Student: A single histidine sits among the mostly helical residues of this site on the target, the PadR N-terminal domain-containing transcription regulator. The target sequence is: MISADAIRGYIDLIVLSLLKRQPSYAYDLAKTITEVSDGEYTIKQTTLYTALKRLESAGLAASYAGVSDSGKSRTYYRLTSEGTAHLAAKVSEWEDTKTLIDRFAKGAH

The binder is a nanobody, numbered sequentially along its chain, and starts as: EVQLVESGGGLVQAGGSLRLSCAASGFTLSSYLNTWYRQAPGKEREWVAAITSRGNTVYADSVKGRFTISRDNSKNTVYLQMNSLKPEDTAVYYCNVVDIRDIANRPKYWGQGTQVTVSS

A model of the two together, with the target as the first chain:
């Protein structure tokens, strides 16, 4: 089980990573987060909307009107070029952090 | 005043090389994410490469293995070494500096661009 506090600093990385796969709307993103995490993390709708608005305001994502597979009108989000760069940098930062933590965790015997 | 000035663009034949520079004044490059973007006529701007404040490098798939980003902190300058150039690399190249730690209230600076033209 993963705490909400442990994930909070990575919500932007998670959302941008899914938008890199394909443009999406909020409901589908929330569903995909639950599926990719094997049920370990279910994001609250308010948290997800806040993240999407933050990413859009910063120019890392852009929204547009679209129609879902079910025929419903939805607000879609897509990754911008700045969002792509930001995601790549955050992934690199995460991998450095993981490597560092692993070095200490391995020595904790 | 904060400025970013790109240079090093030009006309080159396919297979050739160019080295772009982005010199910063008014702030310290190594405190931020330093990024190269490019924009071809009629296309959206696309990300090319980035170097983090810690010195880690990341690349777009289209340039990986051909382009190298680096930074010289003593000259406050970031470079893009472009090898094995293709006509598809023709674009105006821009450097950009941004703080990725707080996207809501962050410094964000752009250069004016330098033209790269790759003839076949």

How does it meet that histidine?

Tutor: Every structure and binding effect here is computed, and none is measured. The binder's I100, in CDR3, rests on that histidine, H86, and on K90. CDR1, CDR2 and the framework cover more of the same target helix, from S81 to D96.

Student: Suppose N56L is introduced into the binder's CDR2. What happens to binding?

Tutor: It is predicted to weaken. The asparagine hydrogen-bonds to target S92 and D96, whereas leucine cannot and only grazes A88. We keep the starting design.

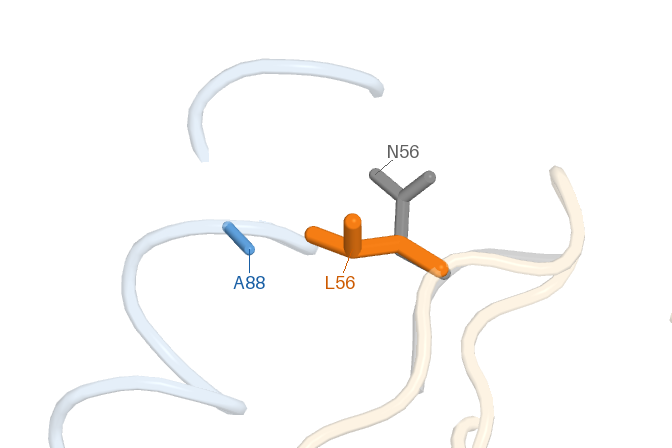
N56L near target A88, with the old side chain gray, the new one orange and target residues blue. Dashes in these pictures mark polar contacts in a single prediction; the text follows the consensus of the predictions, so the two can differ.

Student: Is binding diminished in the I100L mutant?

Tutor: No, it is predicted to improve. Leucine keeps target H86 and K90 and adds A89, perhaps because it branches farther from the backbone. This becomes the best design so far.

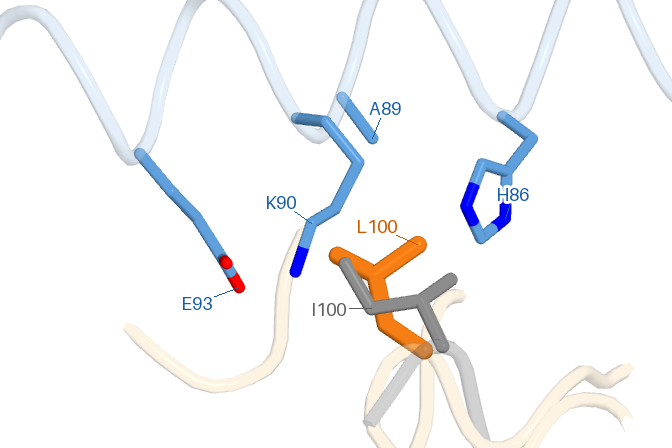
I100L with target H86, A89, K90 and E93.

Student: Does V58Y in CDR2, with L100T, weaken or strengthen binding?

Tutor: It weakens it, in the prediction. Tyrosine extends valine's contact with target A88 to T84 and A85. Threonine loses A89 but hydrogen-bonds to K90 and E93. The pose also shifts, taking binder Y37 off target S81 and E82, so neither substitution can be blamed alone. Both are dropped.

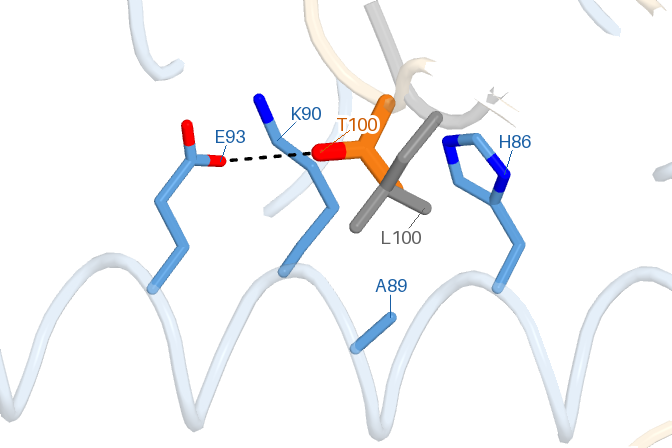
L100T with target H86, A89, K90 and E93.

Student: Suppose we introduce N56R and V58L. What then?

Tutor: Predicted binding improves. Arginine replaces asparagine's hydrogen bonds with a salt bridge to target D96, while leucine spreads from A88 onto A89 and S92. Small target side chains plausibly leave room for it. The pair shares the credit and joins the best design so far.

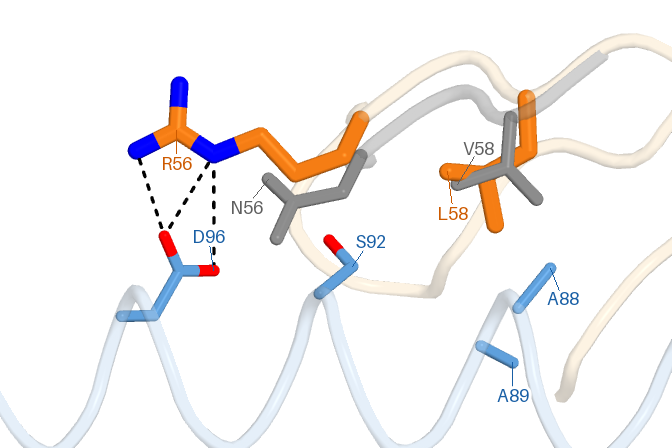
V58L and N56R with target A88, A89, S92 and D96.

Student: Is binding diminished with T52A in CDR2, L58I and L100H?

Tutor: Yes, predicted binding falls sharply, and we discard them. Binder T52 has no steady contact, while the leucines cover target H86, A88, A89 and S92. The mutant has no reliable pose, so the cause stays uncertain.

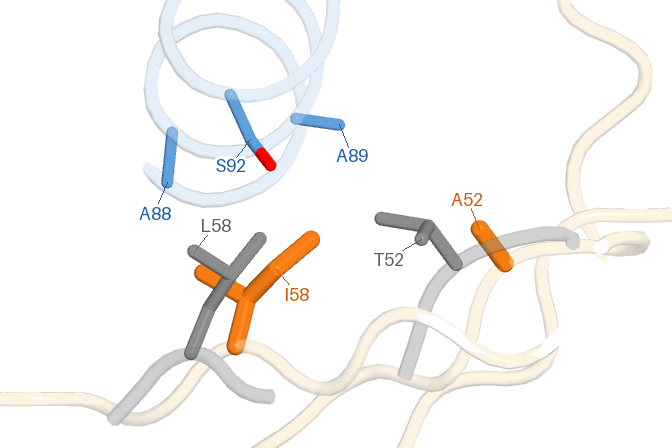
L58I and T52A with target A88, A89 and S92.

Student: Does L33F in CDR1, with L58R, weaken or strengthen binding?

Tutor: It is expected to weaken it greatly. Phenylalanine keeps target A89 and adds A85. Arginine hydrogen-bonds to S92 and pairs with E95, but gives up A89. New polar contacts may not repay crowding on this alanine-rich surface. Neither stays.

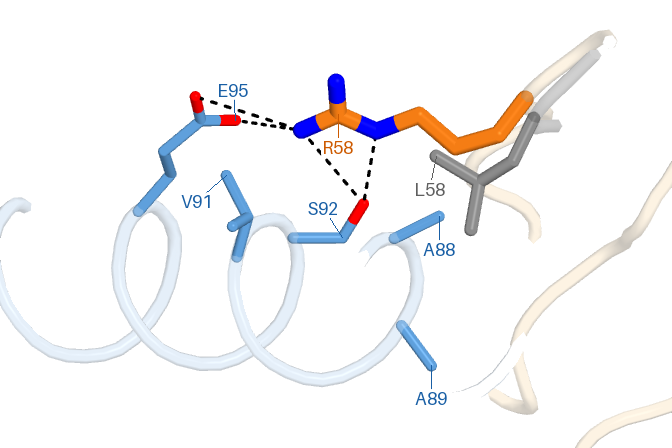
L58R with target A88, A89, V91, S92 and E95.

Student: Suppose the binder carries L58F and L100I. How does it fare?

Tutor: Far worse, by prediction, so both are dropped. The ring leaves target A89 and S92 for A85, and binder W47 loses target A88. Isoleucine gains K90 and E93, which makes the ring the likelier culprit, though it is not isolated.

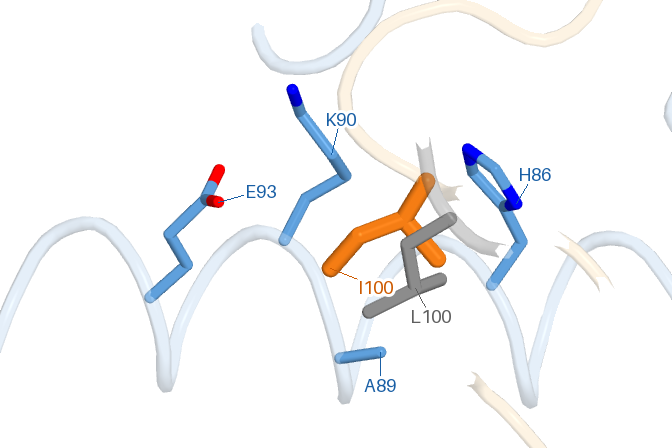
L100I with target H86, A89, K90 and E93.

Student: Is binding diminished by L58V with R106V in CDR3?

Tutor: Yes, in the model. Shortening binder residue 58 leaves it only target A88, and valine at 106 cannot make arginine's hydrogen bond to the backbone of target A58. Either loss could matter, and we keep the leucine and arginine.

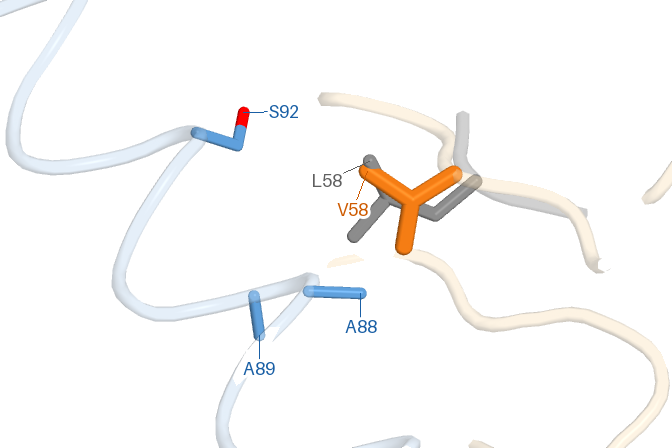
L58V with target A88, A89 and S92.

Student: Do R56N, L58F and L100I together weaken or strengthen binding?

Tutor: Computed binding weakens greatly. The salt bridge from binder position 56 to target D96 disappears, and phenylalanine moves toward T84 and A85. Isoleucine again adds K90 and E93, but the pose shifts and binder L33 loses target A89. None is kept.

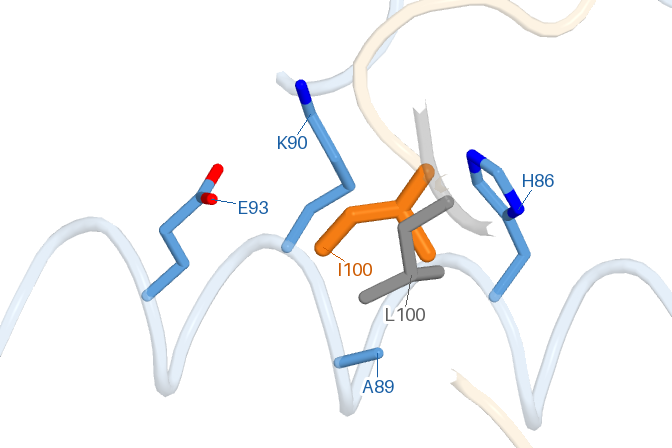
L100I with target H86, A89, K90 and E93.

Student: Suppose we combine L29I in CDR1 with L100I and P107L in CDR3. What happens?

Tutor: Binding is expected to improve, and this becomes the best design so far. The contacts do not explain it. Binder positions 29 and 107 have no steady contact before or after, and isoleucine keeps target H86 while trading A89 for K90. Since leucine wins at 100 earlier, the other substitutions may help by shaping the loops.

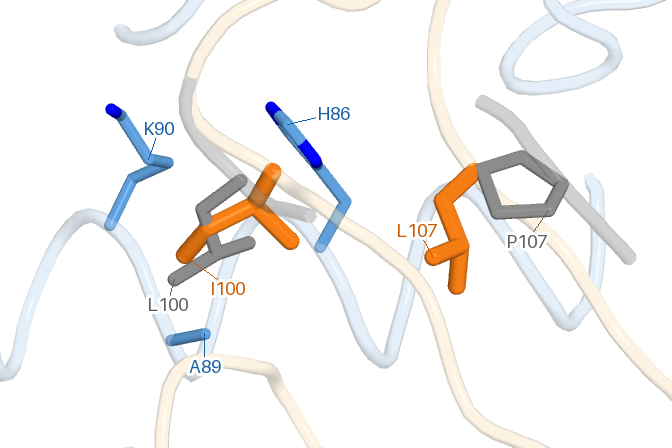
L100I and P107L with target H86, A89 and K90.

Student: Is binding diminished with L33P, R54Y in CDR2 and I100V?

Tutor: Yes, heavily in the prediction, and all are set aside. The original residues touch target A89, D96, H86 and K90, but the mutant cannot be placed with confidence. Proline might distort CDR1, though that is a guess.

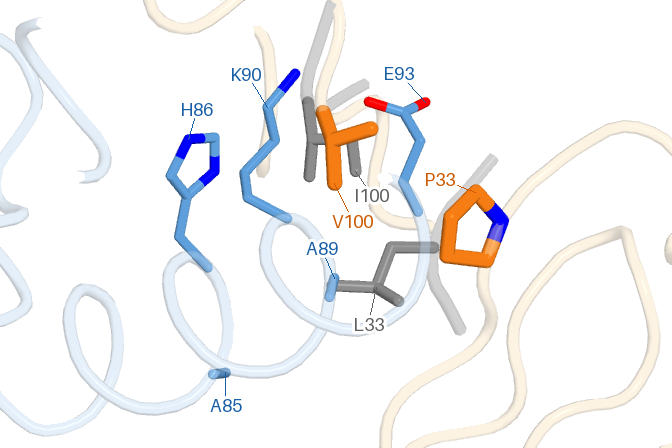
I100V and L33P with target A85, H86, A89, K90 and E93.

Student: Does L58Q alone weaken or strengthen binding?

Tutor: It weakens predicted binding greatly. Glutamine holds target A88 but loses A89 and S92, and a new contact from binder T52 to A89 does not compensate. A polar amide seems ill suited to those methyl groups, so leucine stays.

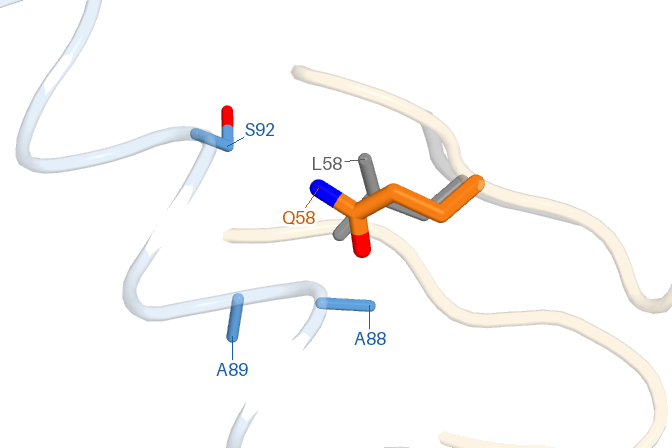
L58Q with target A88, A89 and S92.

Student: Suppose we introduce T35S in CDR1, R54D, and I103L in CDR3. What changes?

Tutor: Predicted binding barely moves, so none is adopted. Serine loses a faint contact with target A85, and leucine covers the target's R54, A58 and L60 just as isoleucine does. Aspartate replaces a salt bridge to target D96 with a nearby like charge. The binder's R54 may therefore be dispensable, unless the other substitutions mask a cost.

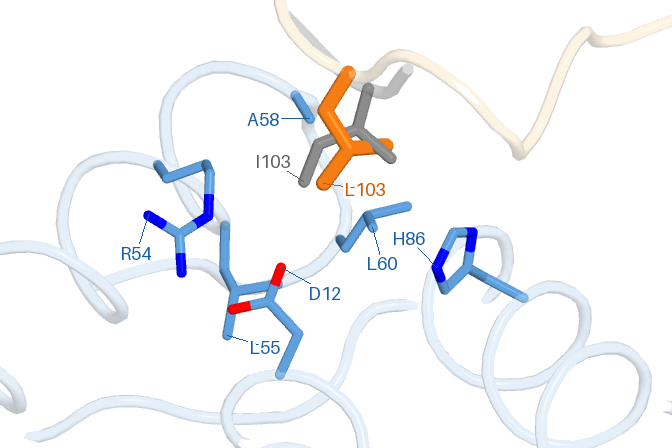
I103L with target D12, R54, L55, A58, L60 and H86.

Student: Is binding diminished in the L58W mutant?

Tutor: Yes, it is predicted to drop steeply. Tryptophan retains target A88 and S92 but loses A89, and binder W47 comes off A88. The ring is probably too bulky here, and leucine remains.

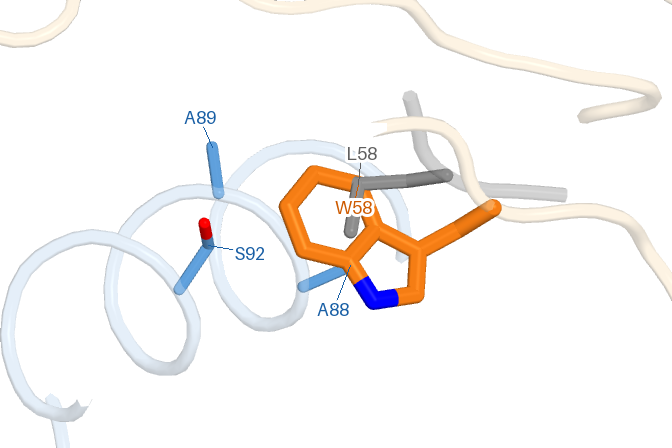
L58W with target A88, A89 and S92.

Student: Does R56I weaken or strengthen binding?

Tutor: It weakens it, as modelled. Isoleucine loses the salt bridge to target D96 and merely brushes S92. The pose shifts, also breaking the bridge from binder E44 to target R78. Arginine appears to anchor this end, and we keep it.

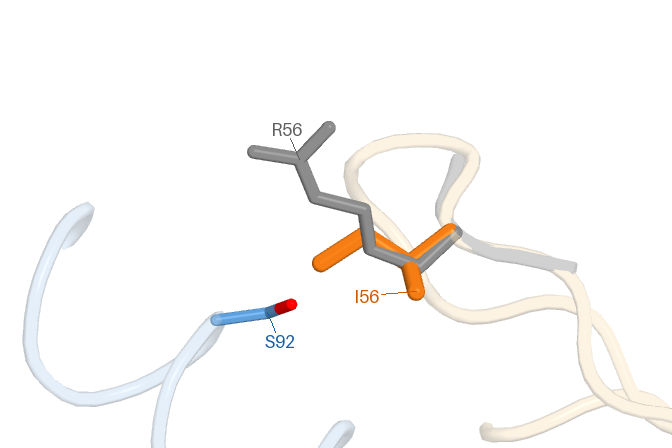
R56I near target S92.

Student: Suppose D102N is introduced into CDR3. What follows?

Tutor: Little change is expected. Neither side chain touches the target steadily, so the charge seems unimportant. The aspartate stays.

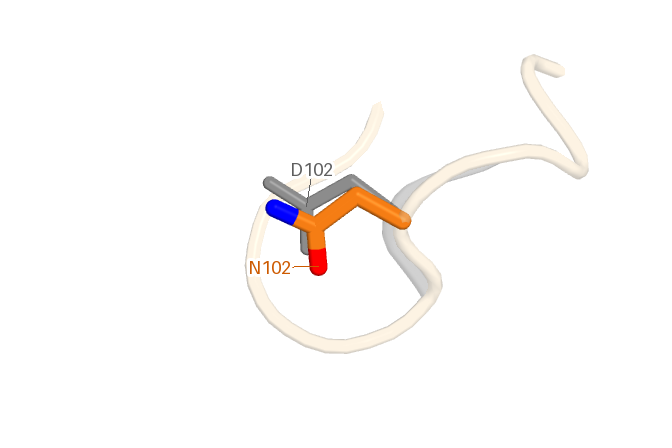
D102N, with no target residue close enough to draw.

Student: Is binding diminished in the R106W mutant?

Tutor: Yes, according to the prediction. Arginine hydrogen-bonds to the backbone of target A58 and forms a salt bridge with E82, while tryptophan finds no steady contact. A long, positive side chain seems to suit this spot, so it is retained.

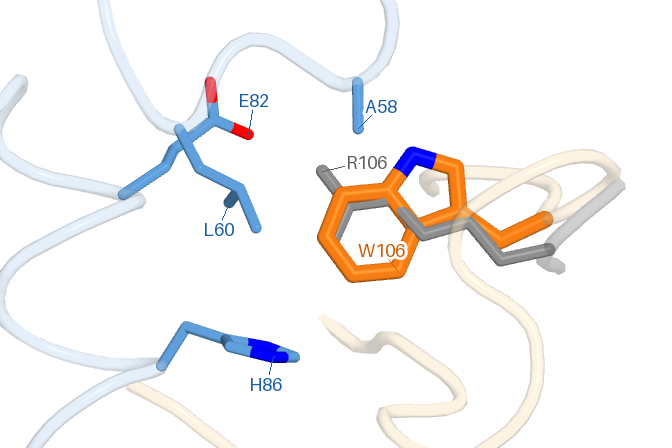
R106W with target A58, L60, E82 and H86.

Student: Does L33R weaken or strengthen binding?

Tutor: Predicted binding becomes much weaker. Arginine keeps target A89 and adds a hydrogen bond to H86, but binder R54 loses its bridge to target D96, and binder L58 and I103 each lose a contact. A long, charged residue here probably unsettles the surrounding fit. Leucine stays.

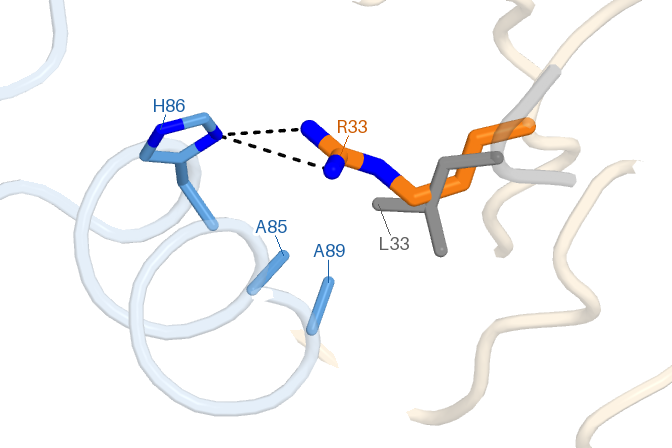
L33R with target A85, H86 and A89.

Student: Suppose T35I, R56T and I103W come together. What happens?

Tutor: Binding is expected to suffer badly. Isoleucine settles onto target A85, but threonine loses the D96 salt bridge. Tryptophan keeps L60 and leaves the target's R54 and A58 for D12, L16, H86 and K90. Binder K108 also loses target E82. The blame cannot be divided, and all are dropped.

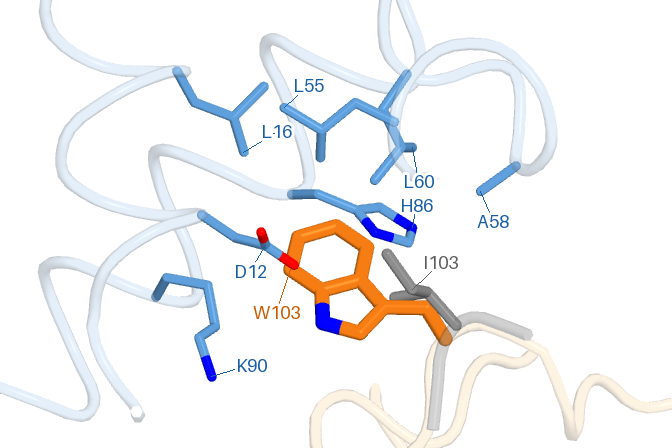
I103W with target D12, L16, L55, A58, L60, H86 and K90.

Student: Which design is best overall?

Tutor: The one carrying L29I, N56R, V58L and P107L, with position 100 back at isoleucine. It has a confidently modelled interface and is predicted to bind far better than the start. Its sequence is: EVQLVESGGGLVQAGGSLRLSCAASGFTISSYLNTWYRQAPGKEREWVAAITSRGRTLYADSVKGRFTISRDNSKNTVYLQMNSLKPEDTAVYYCNVVDIRDIANRLKYWGQGTQVTVSS

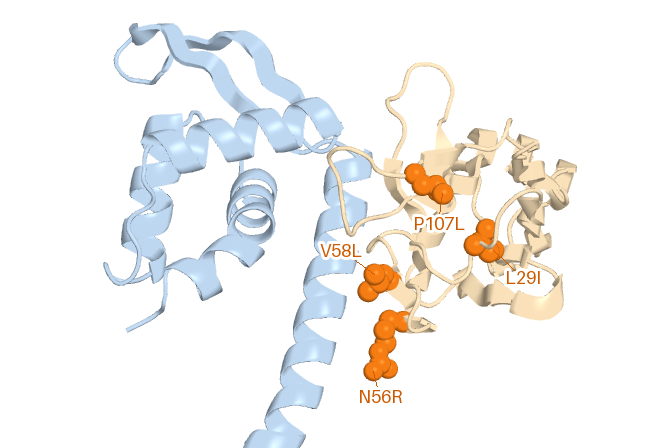
The final complex, with the target pale blue, the binder pale orange and side chains that differ from the start as orange spheres.

Student: What does this target want from a binder?

Tutor: The predictions favor medium-sized aliphatic side chains in the middle of the interface. That means leucine at binder position 58 over target A88, A89 and S92, leucine at 33 against A89, and isoleucine or leucine at 100 against H86 and at 103 against the target's A58 and L60. Binder Y37 and W47 supply framework packing, though neither is varied.

Around that middle, they favor arginine at binder position 56 for target D96, and at 106 for E82 and the A58 backbone. They disfavor hydrophobic replacements for those arginines, bulky rings or polar side chains at binder position 58, and arginine at 33, even when the replacement makes a new hydrogen bond.